A lone cysteine, set in a helix among acidic side chains, was the most distinctive residue of this site. It belonged to our target, a glutaredoxin from Chloropicon, and the binder placed against it was a nanobody of 125 residues. All the structures and binding outcomes here were predicted by computation, and none came from an assay.

The target sequence: MPPKVILYTSSVSFGASTRGHTSNMKHILDSKGVKYEEVDLATNRERADEMVKVSGGERKLPQLHVDEKSYGGWDSVQELEDCGELSKILQV

The starting nanobody: QVQLVESGGGLVQTGGSLRLSCAASGRTSSIRVSGWFRQAPGKEREFVSSIYFRLDLTFYANSVKGRFTISRDNAKNTVYLQMNSLKAEDTAVYYCAAGSSLSAFMRGNRGEIYWGQGTQVTVSS

Backbone model:
């Protein structure tokens, strides 16, 4: 079965780095052919509680969850990609 | 300026268990990943397991999944490898390793990784 993948974002982010990290995250998921749910917390504020519960308190965006586990933001995802573990986690 | 000291190796029968410890000292604040590699006679050093400190993510070579468990005691700067259901092919010198980059660590790049001196694990029938 394919993994359950959720990307939490915000369409009203204030920082250029947050927008860039979101763009990079979408690009890497798309380039790997991963199906994911994008959850924009600007229009789905109620979904922030599930993100924080799964991550153990992490609120930074963007945030990638796979099968109910947080893999953090772009910095963490890039490390996972650079060592070849991201595709294994995403089962692609 | 990081020193890694392994302990817990020894001789054990097939099916048995051992727990390896790796204590880190020195300038440990830059360490973000730690784990274990092993080298059997006549073979290249191979990845066994690692733990990425920021997210407490654990990684295992396919050959040890379900049998080995890596864990960390941050207060003691110590990483453990619990090895269960040991097989003859697990016989090797086990090296503790630590580094600041997960990607460099997983590639086994010796110039970017601190290494312990190794502890022998021998599995006999």
């Amino acid at each position: 079965m394919p993994p359950k993948v959720i990307l939490y974002t915000s369409s009203v982010s204030f920082g250029a780095s947050t927008r860039g990290h979101t763009s990079n995250m979408k690009h890497i998921l798309d380039s790997k052919g991963v199906k994911y749910e994008e959850v924009d917390l600007a229009t789905n504020r109620e979904r922030a509680d599930e993100m924080v519960k799964v991550s153990g308190g992490e609120r930074k965006l963007p945030q990638l969850h796979v099968d109910e586990k947080s893999y953090g933001g772009w910095d963490s995802v890039q490390e996972l990609e650079d060592c070849g573990e991201l595709s294994k986690i995403l089962q692609v | 300026q990081v020193q890694l000291v392994e302990s817990g190796g020894g001789l054990v029968q097939t099916g048995g268990s051992l727990r390896l410890s790796c204590a880190a000292s020195g300038r440990t604040s830059s360490i973000r990943v730690s784990g274990w590699f092993r080298q059997a006679p006549g073979k290249e050093r191979e990845f066994v397991s690692s733990i990425y400190f920021r997210l407490d993510l654990t990684f295992y070579a396919n050959s040890v999944k379900g049998r080995f468990t890596i864990s960390r005691d941050n207060a003691k700067n110590t990483v453990y490898l619990q090895m269960n259901s040991l097989k003859a092919e697990d016989t090797a010198v086990y090296y503790c390793a630590a580094g600041s980059s997960l990607s460099a660590f997983m590639r086994g790049n010796r110039g970017e990784i601190y290494w312990g001196q190794g502890t022998q694990v021998t599995v006999s029938s």

Numbering runs sequentially along each chain, without an antibody scheme. At the start, the binder's CDR2 laid Leu55, Leu57 and Phe59 across a patch formed by target Lys69, Tyr71, Leu80 and Glu85, while its Arg54 hydrogen-bonded to target Ser76. From CDR3, Leu102, Ser103 and Met106 gathered around that target cysteine, Cys83.

## Variant 1: L102S+S103D+M106V

After L102S+S103D+M106V, all in CDR3, the predicted affinity was lower than that of the starting design, our first baseline. All three original residues had rested against target Cys83, and the variant could not be placed reliably. Shrinking two greasy side chains and adding an acid near target Asp82 could each have hurt.

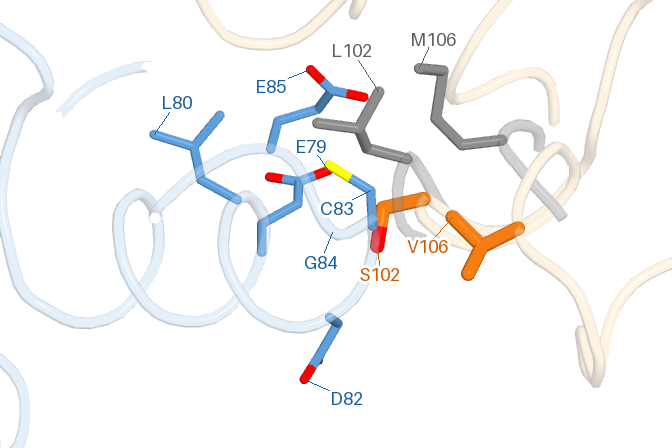
L102S and M106V near target Glu79, Asp82, Cys83 and Glu85, with old side chains in gray, new ones in orange and target residues in blue. In every panel, a dashed line is a polar contact in that particular model; a bond that most other predictions lack is treated as absent in the text.

## Variant 2: F59Y+L102Q+R107G

For F59Y+L102Q+R107G, the model expected binding to fall. Binder Phe59 had covered target Leu80 and Glu85, Leu102 had met target Glu79 and Cys83, and Arg107 in CDR3 had grazed target Asp82. No trustworthy complex emerged, so a cost for making two nonpolar contacts more polar was only a guess.

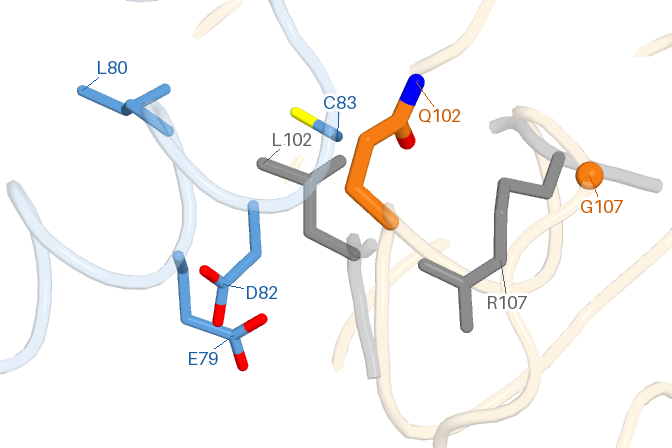
L102Q and R107G, with the variant laid onto the earlier design's pose, beside target Glu79, Asp82 and Cys83.

## Variant 3: R54K+D56N+S101R

In the prediction, R54K+D56N+S101R seemed to bind more strongly than the baseline, and it took over that role. In CDR2, Lys54 only brushed target Ser76, giving up the arginine's hydrogen bond, and Asn56 came just within reach of target Lys69. In CDR3, Arg101 grazed target Glu79, as the serine had.

Elsewhere, binder Leu55 gained contact with target Gly72, and binder Ser103 added a hydrogen bond to target Glu79. Removing an acid and adding a base plausibly suited this acidic helix, though no single swap could take the credit.

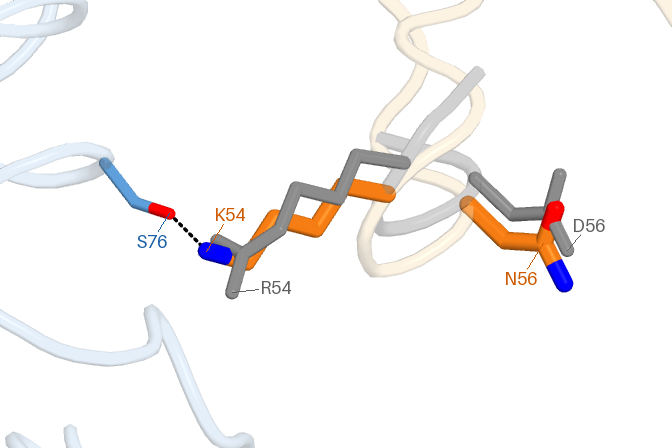
R54K and D56N, shown with target Ser76.

## Variant 4: V33A

The V33A swap in CDR1 enhanced the predicted affinity and was carried forward. Neither valine nor alanine made lasting contact with the target, but other binder residues did. Tyr52 in CDR2 now leaned on target Ser76, Arg101 formed a salt bridge with target Asp82, and Arg107 hydrogen-bonded to the backbone of target Cys83. Binder Leu55 and Leu57 let go of target Gly72 and Lys69, respectively. The smaller side chain may have allowed the loops to settle differently.

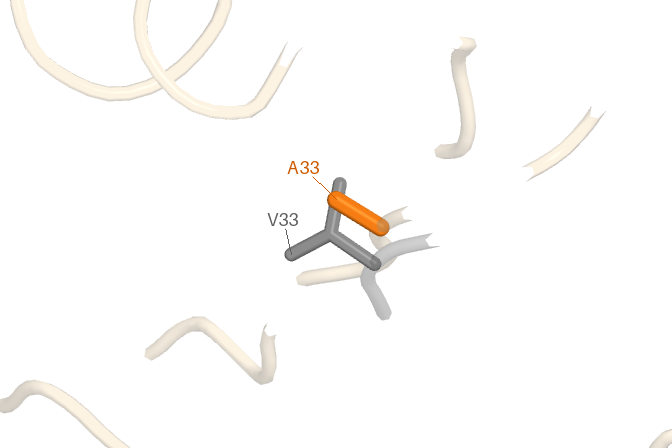
V33A, with no target residue close enough to be drawn.

## Variant 5: Y52T+L55P+N109L

After Y52T+L55P+N109L, the computed affinity was far lower. Binder Tyr52 and Leu55 had rested on target Ser76 and Tyr71, respectively, while Asn109 in CDR3 had skimmed target Asp82. The variant found no convincing position. Threonine removed an aromatic ring and proline constrains the backbone, so either could have disrupted CDR2.

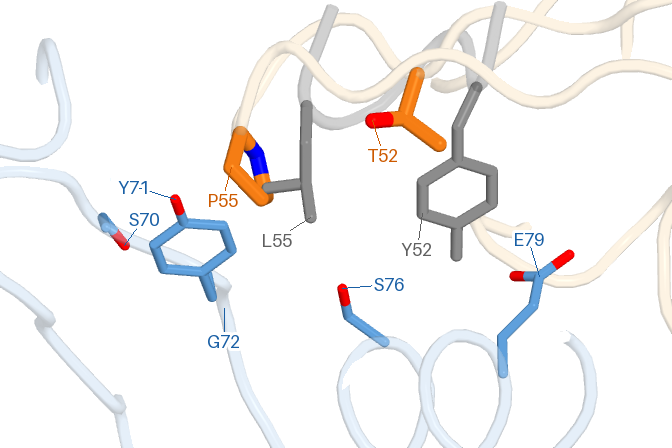
L55P and Y52T near target Tyr71, Ser76 and Glu79.

## Variant 6: M106E

For M106E in CDR3, the model expected binding to fall. The glutamate still lay against target Cys83 and Glu85, as methionine had, but it brought its negative charge close to that of Glu85. With the same neighbours and just one swap, repulsion was the natural inference.

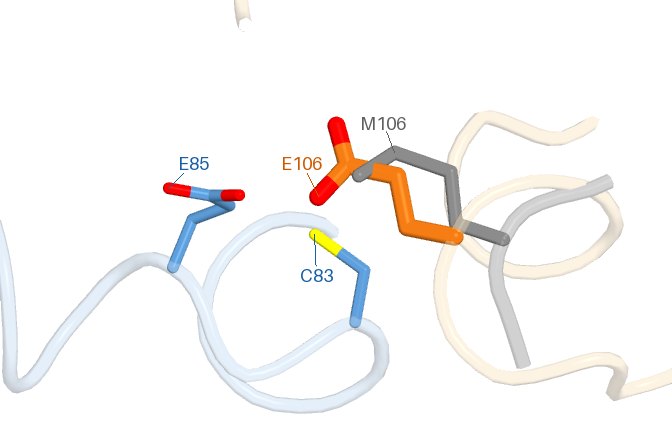
M106E beside target Cys83 and Glu85.

## Variant 7: T58P+S103A+G111E

The T58P+S103A+G111E variant appeared, as modelled, to bind more strongly, and it became the baseline. Of the three positions, only 103 touched the target, and alanine kept the serine's contacts with Asp82 and Cys83 there. Position 58 in CDR2 and position 111 in CDR3 stayed clear.

Binder Leu57 and Phe59 both slipped off target Leu80, and binder Arg107 lost its hydrogen bond to the target's Cys83 backbone. The contacts did not explain the gain, but they suggested that the hydroxyl at 103 was dispensable.

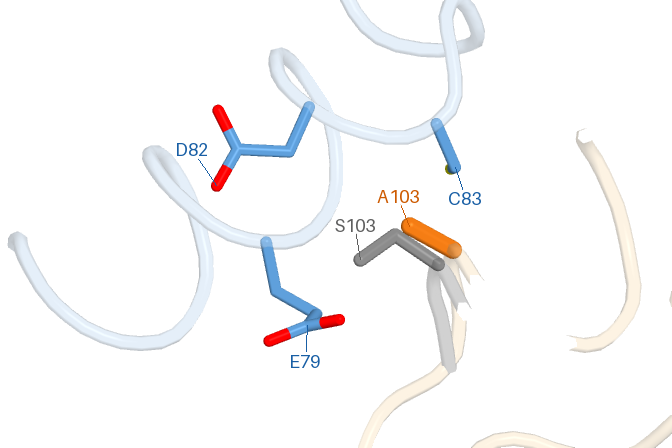
S103A beside target Glu79, Asp82 and Cys83.

## Variant 8: Y52F+L55I+F59M

The CDR2 swaps Y52F+L55I+F59M reduced the predicted affinity. In the baseline, binder Tyr52 lay against target Ser76 and Glu79 and hydrogen-bonded to the serine. Phenylalanine kept the packing and reached target Leu80, but had no hydroxyl for the bond. Ile55 held target Tyr71 while losing Ser76, and Met59 stayed on target Glu85. Binder Arg101 also lost its salt bridges to target Glu79 and Asp82. The missing hydroxyl was thus one suspect among several.

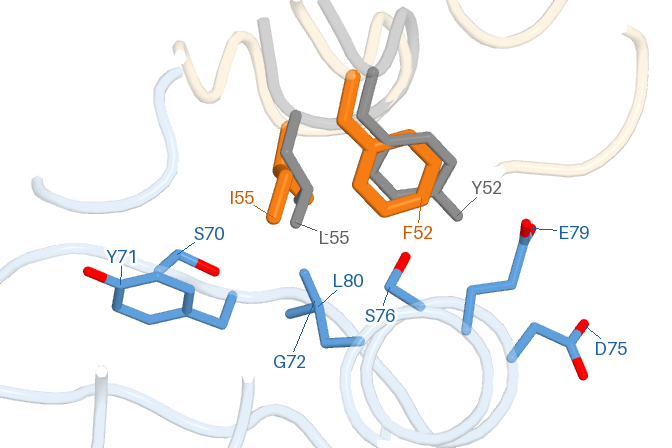
L55I and Y52F near target Tyr71, Ser76, Glu79 and Leu80.

## Variant 9: Y52W+F59I+L102A

After Y52W+F59I+L102A, the modelled affinity was much lower, and the binder's placement became uncertain. The swaps replaced the binder's hydrogen-bond partner for target Ser76, its ring on target Glu85 and its leucine on target Cys83. Adding bulk at one spot while trimming two others may have spoiled the fit of both loops.

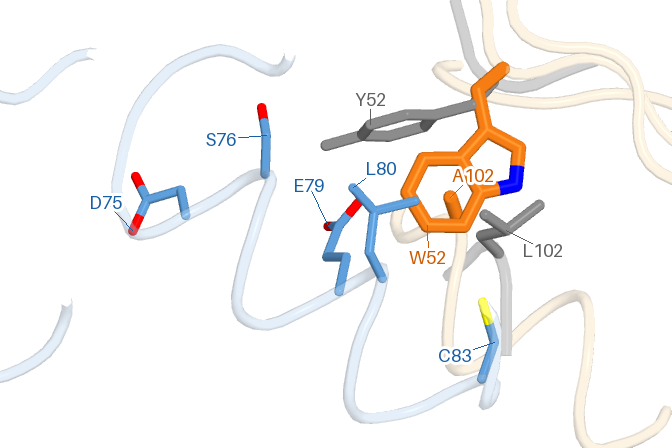
Y52W and L102A near target Ser76, Glu79 and Cys83.

## Variant 10: Y52W+L57Y

For Y52W+L57Y, the model expected binding to fall sharply. Binder Trp52 covered target Ser76, Glu79 and Leu80, without the tyrosine's hydrogen bond. Tyr57 kept the leucine's contact with target Tyr71 and extended to target Lys69 and Ile89. Binder Lys54 gained a hydrogen bond to target Ser76 and binder Phe59 regained target Leu80, while binder Arg101 lost its salt bridges. The larger rings touched more of the target, which apparently did not amount to a better fit.

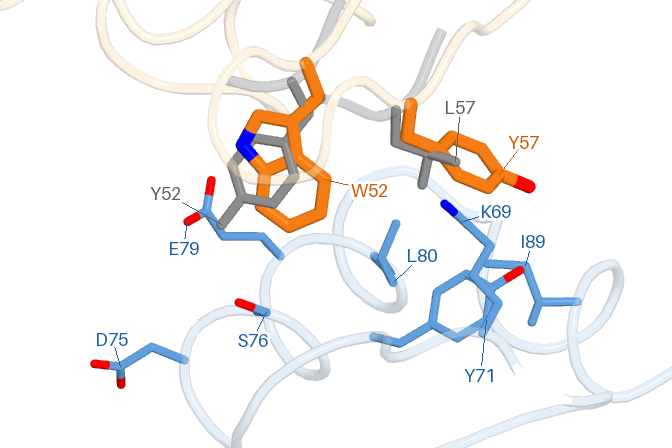
Y52W and L57Y among target Lys69, Tyr71, Ser76, Glu79, Leu80 and Ile89.

## Variant 11: L55F+F59V+R107Y

By the model's estimate, L55F+F59V+R107Y bound far less strongly than the baseline. Binder Leu55 had sat on target Tyr71 and Ser76, Phe59 had met target Glu85, and Arg107 had touched target Cys83 and hydrogen-bonded to the target's Asp82 backbone. Reshaped CDR2 packing and a lost positive charge were both plausible causes, but there was no dependable structure to check them against.

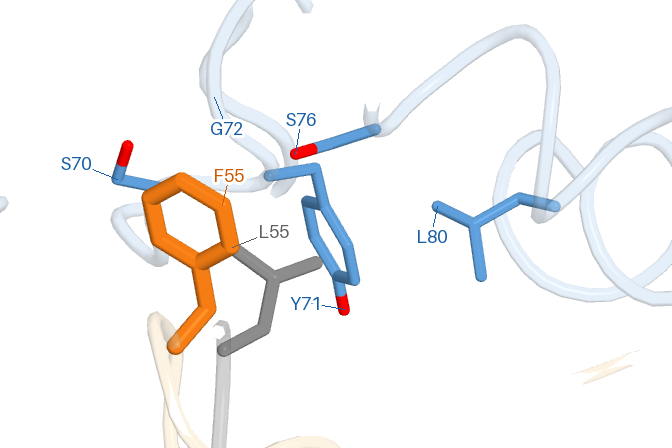
L55F near target Tyr71, Ser76 and Leu80.

## Variant 12: F105V+I113N

The CDR3 swaps F105V+I113N greatly enhanced the predicted affinity, giving us a new baseline. Neither position had a stable target contact before or after. Binder Arg101 even lost its packing on target Glu79 and its salt bridges to target Glu79 and Asp82, so the contacts left this gain unexplained. An effect on the loop's own shape was one possibility. The result also cautioned against blaming those salt bridges alone for variants 8 and 10.

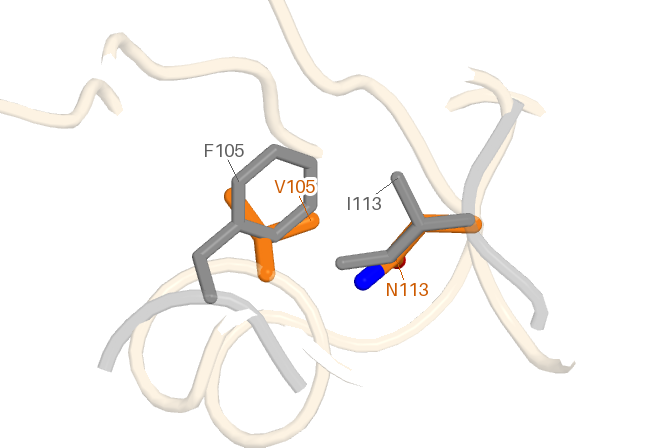
F105V and I113N, with no target residue near enough to be shown.

## Variant 13: L57A+R101Q+L102V

After L57A+R101Q+L102V, the predicted affinity was far lower, with no reliable arrangement of the complex. Binder Leu57 had pressed on target Tyr71, and Arg101 had only grazed target Glu79. Binder Leu102 had lain on target Cys83 while its backbone hydrogen-bonded to that same glutamate. Shortening both leucines probably withdrew nonpolar packing from both ends of the site.

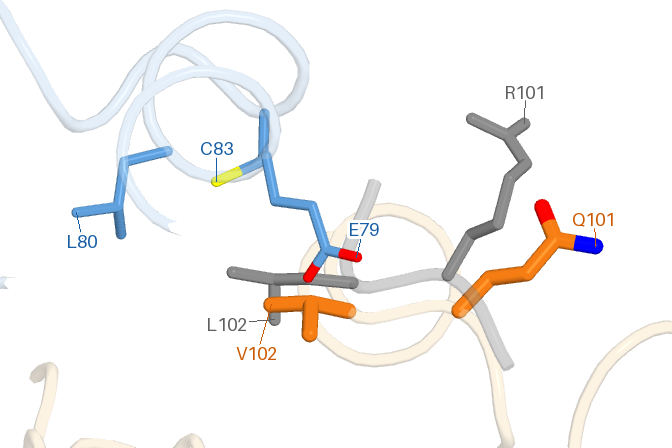
L102V and R101Q beside target Glu79, Leu80 and Cys83.

## Variant 14: Y52E+L57E+L102M

For Y52E+L57E+L102M, the model expected a steep fall in binding and could not settle on a pose. One glutamate replaced the tyrosine next to target Glu79, inviting repulsion, and another replaced the leucine on target Tyr71. Methionine was a milder change at the contact with target Cys83, but its effect could not be separated out.

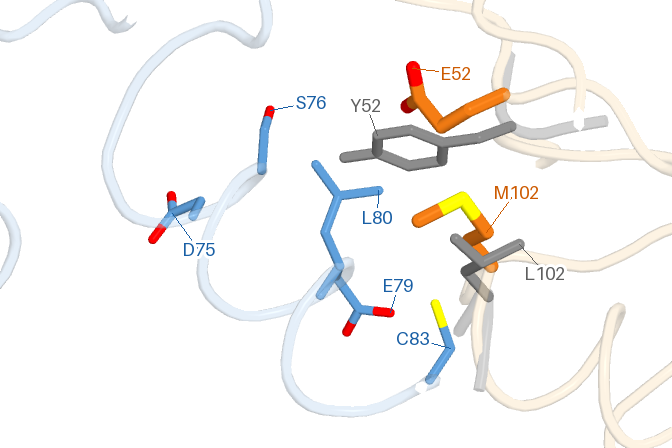
L102M and Y52E near target Ser76, Glu79 and Cys83.

## Variant 15: F59W

The F59W variant seemed, in the prediction, to bind about as strongly as the baseline, so phenylalanine stayed. Both rings lay across target Leu80 and Glu85, and tryptophan added a hydrogen bond to the glutamate. This CDR2 position apparently had room for a larger aromatic, though the extra bond brought no clear benefit.

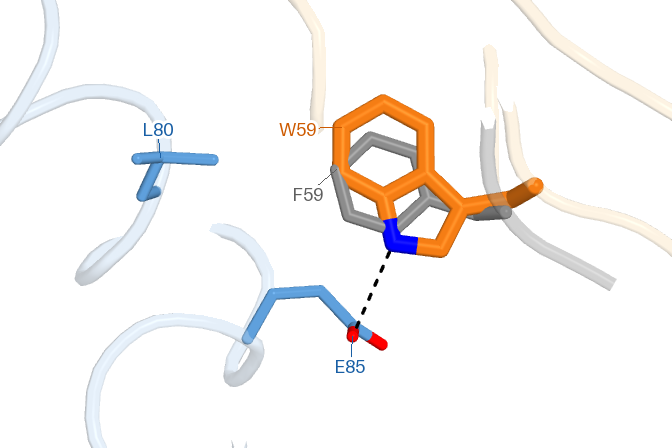
F59W beside target Leu80 and Glu85.

## Variant 16: Y52H

The Y52H swap reduced the computed affinity. Histidine hydrogen-bonded to target Glu79, but gave up the tyrosine's bond to target Ser76 and its packing on both residues. Binder Leu102 lost its backbone bond to target Glu79, while binder Leu57 picked up target Lys69. Here position 52 changed alone, and the result suggested that a smaller polar ring could not match tyrosine's combination of reach and packing.

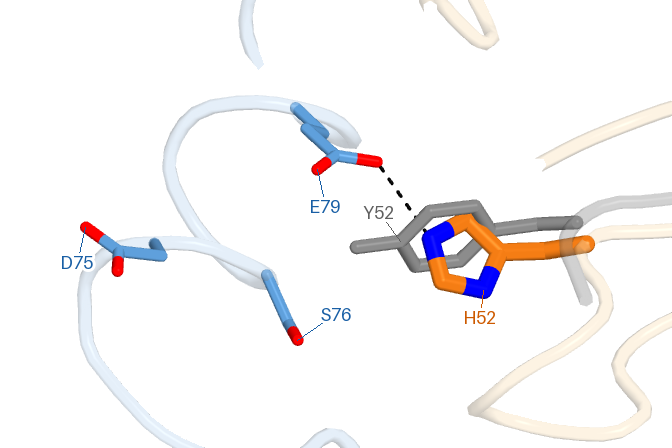
Y52H beside target Asp75, Ser76 and Glu79.

## Variant 17: Y52R+L102F+A103I

After Y52R+L102F+A103I, the modelled affinity was much lower. The contacts looked respectable: binder Arg52 kept the hydrogen bond to target Ser76 and traded packing on target Glu79 for a salt bridge. Phe102 touched target Glu79 and Cys83 but lost the backbone hydrogen bond, and Ile103 kept the alanine's contacts with target Asp82 and Cys83. The bulkier CDR3 pair may have sat poorly against the helix. Keeping a bond to target Ser76 was not sufficient here.

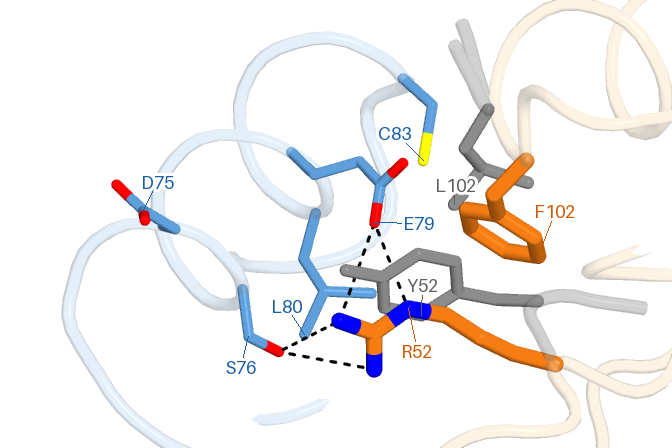
Y52R and L102F near target Ser76, Glu79 and Cys83.

## Variant 18: Y52W+L55I+R101S

For Y52W+L55I+R101S, the model expected binding to drop a long way. Binder Trp52 again reached target Leu80 without bonding to target Ser76, Ile55 held only target Tyr71, and Ser101 skimmed target Glu79 as arginine had. In CDR3, Ala103 came away from target Asp82 and Cys83, and Met106 also left the cysteine. The swaps may together have shifted the binder enough to loosen that cluster.

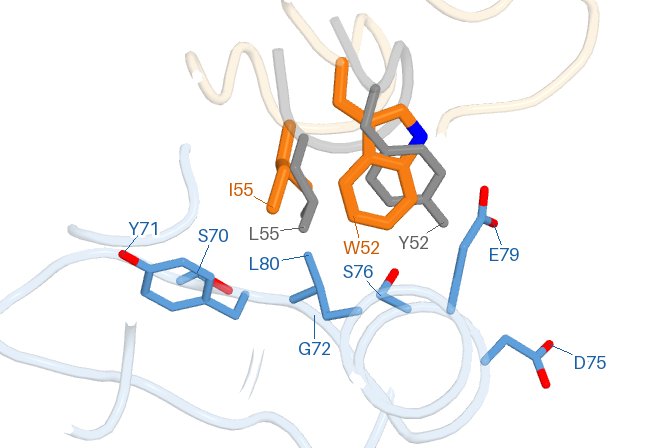
Y52W and L55I near target Tyr71, Ser76, Glu79 and Leu80.

## Variant 19: L55S+R101G+R107K

As computed, L55S+R101G+R107K appeared to bind far less strongly than the baseline, and its position on the target was unresolved. Binder Arg101 and Arg107 had made only glancing contact with target Glu79 and Asp82, whereas Leu55 had nestled against target Tyr71 and Ser76. Losing the leucine was a reasonable explanation, although glycine could also have made CDR3 too flexible.

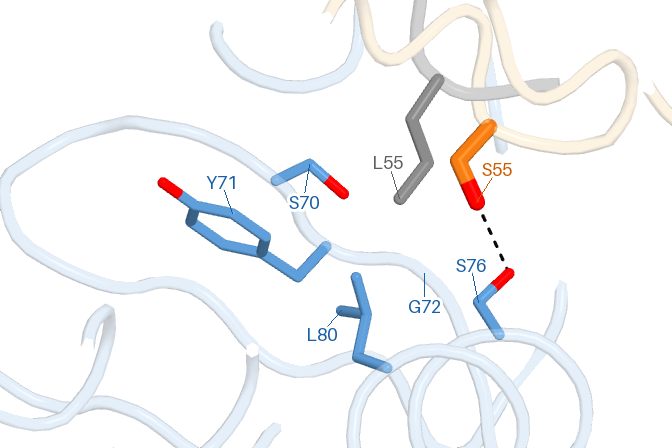
L55S near target Tyr71, Ser76 and Leu80.

## The design and what this target wanted

The best design overall was variant 12, predicted to bind far better than the start and modelled with a confident interface. It carried V33A+R54K+D56N+T58P+S101R+S103A+F105V+G111E+I113N.

Its sequence: QVQLVESGGGLVQTGGSLRLSCAASGRTSSIRASGWFRQAPGKEREFVSSIYFKLNLPFYANSVKGRFTISRDNAKNTVYLQMNSLKAEDTAVYYCAAGSRLAAVMRGNREENYWGQGTQVTVSS

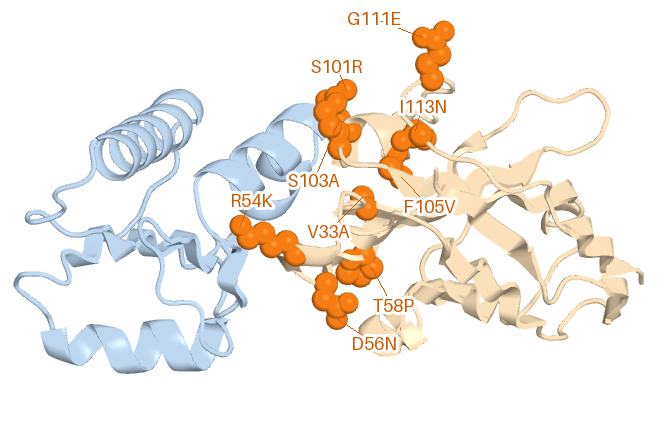
The whole final complex, with the target in pale blue, the binder in pale orange and the side chains that differ from the start as orange spheres.

So what did the predictions favor? In CDR2, they favored tyrosine at 52, with its ring against target Ser76 and Glu79 and a hydrogen bond to the serine. Every variant that replaced it fared worse, though only histidine was tried alone. They favored leucines at binder positions 55 and 57 over target Tyr71, and an aromatic ring at 59 over target Leu80 and Glu85, where phenylalanine and tryptophan served about equally.

In CDR3, they favored a nonpolar cluster around target Cys83: Leu102 with its backbone bonded to target Glu79, a small residue such as alanine at 103, and uncharged Met106. The evidence for the three leucines and for position 103 came only from combined swaps. Positions without steady target contact mattered too, since V33A and the pair F105V+I113N both improved predicted binding by way of smaller side chains.

The predictions argued against an acid at binder position 106 and, less directly, against acids at 52, 57 and 103, tryptophan at 52, and shortened or reshaped leucines. They gave no dependable reward for extra salt bridges or bulk. For all its acidity, this site was best matched in the models by uncharged, closely fitting side chains, with hydrogen bonds to target Ser76 and Glu79.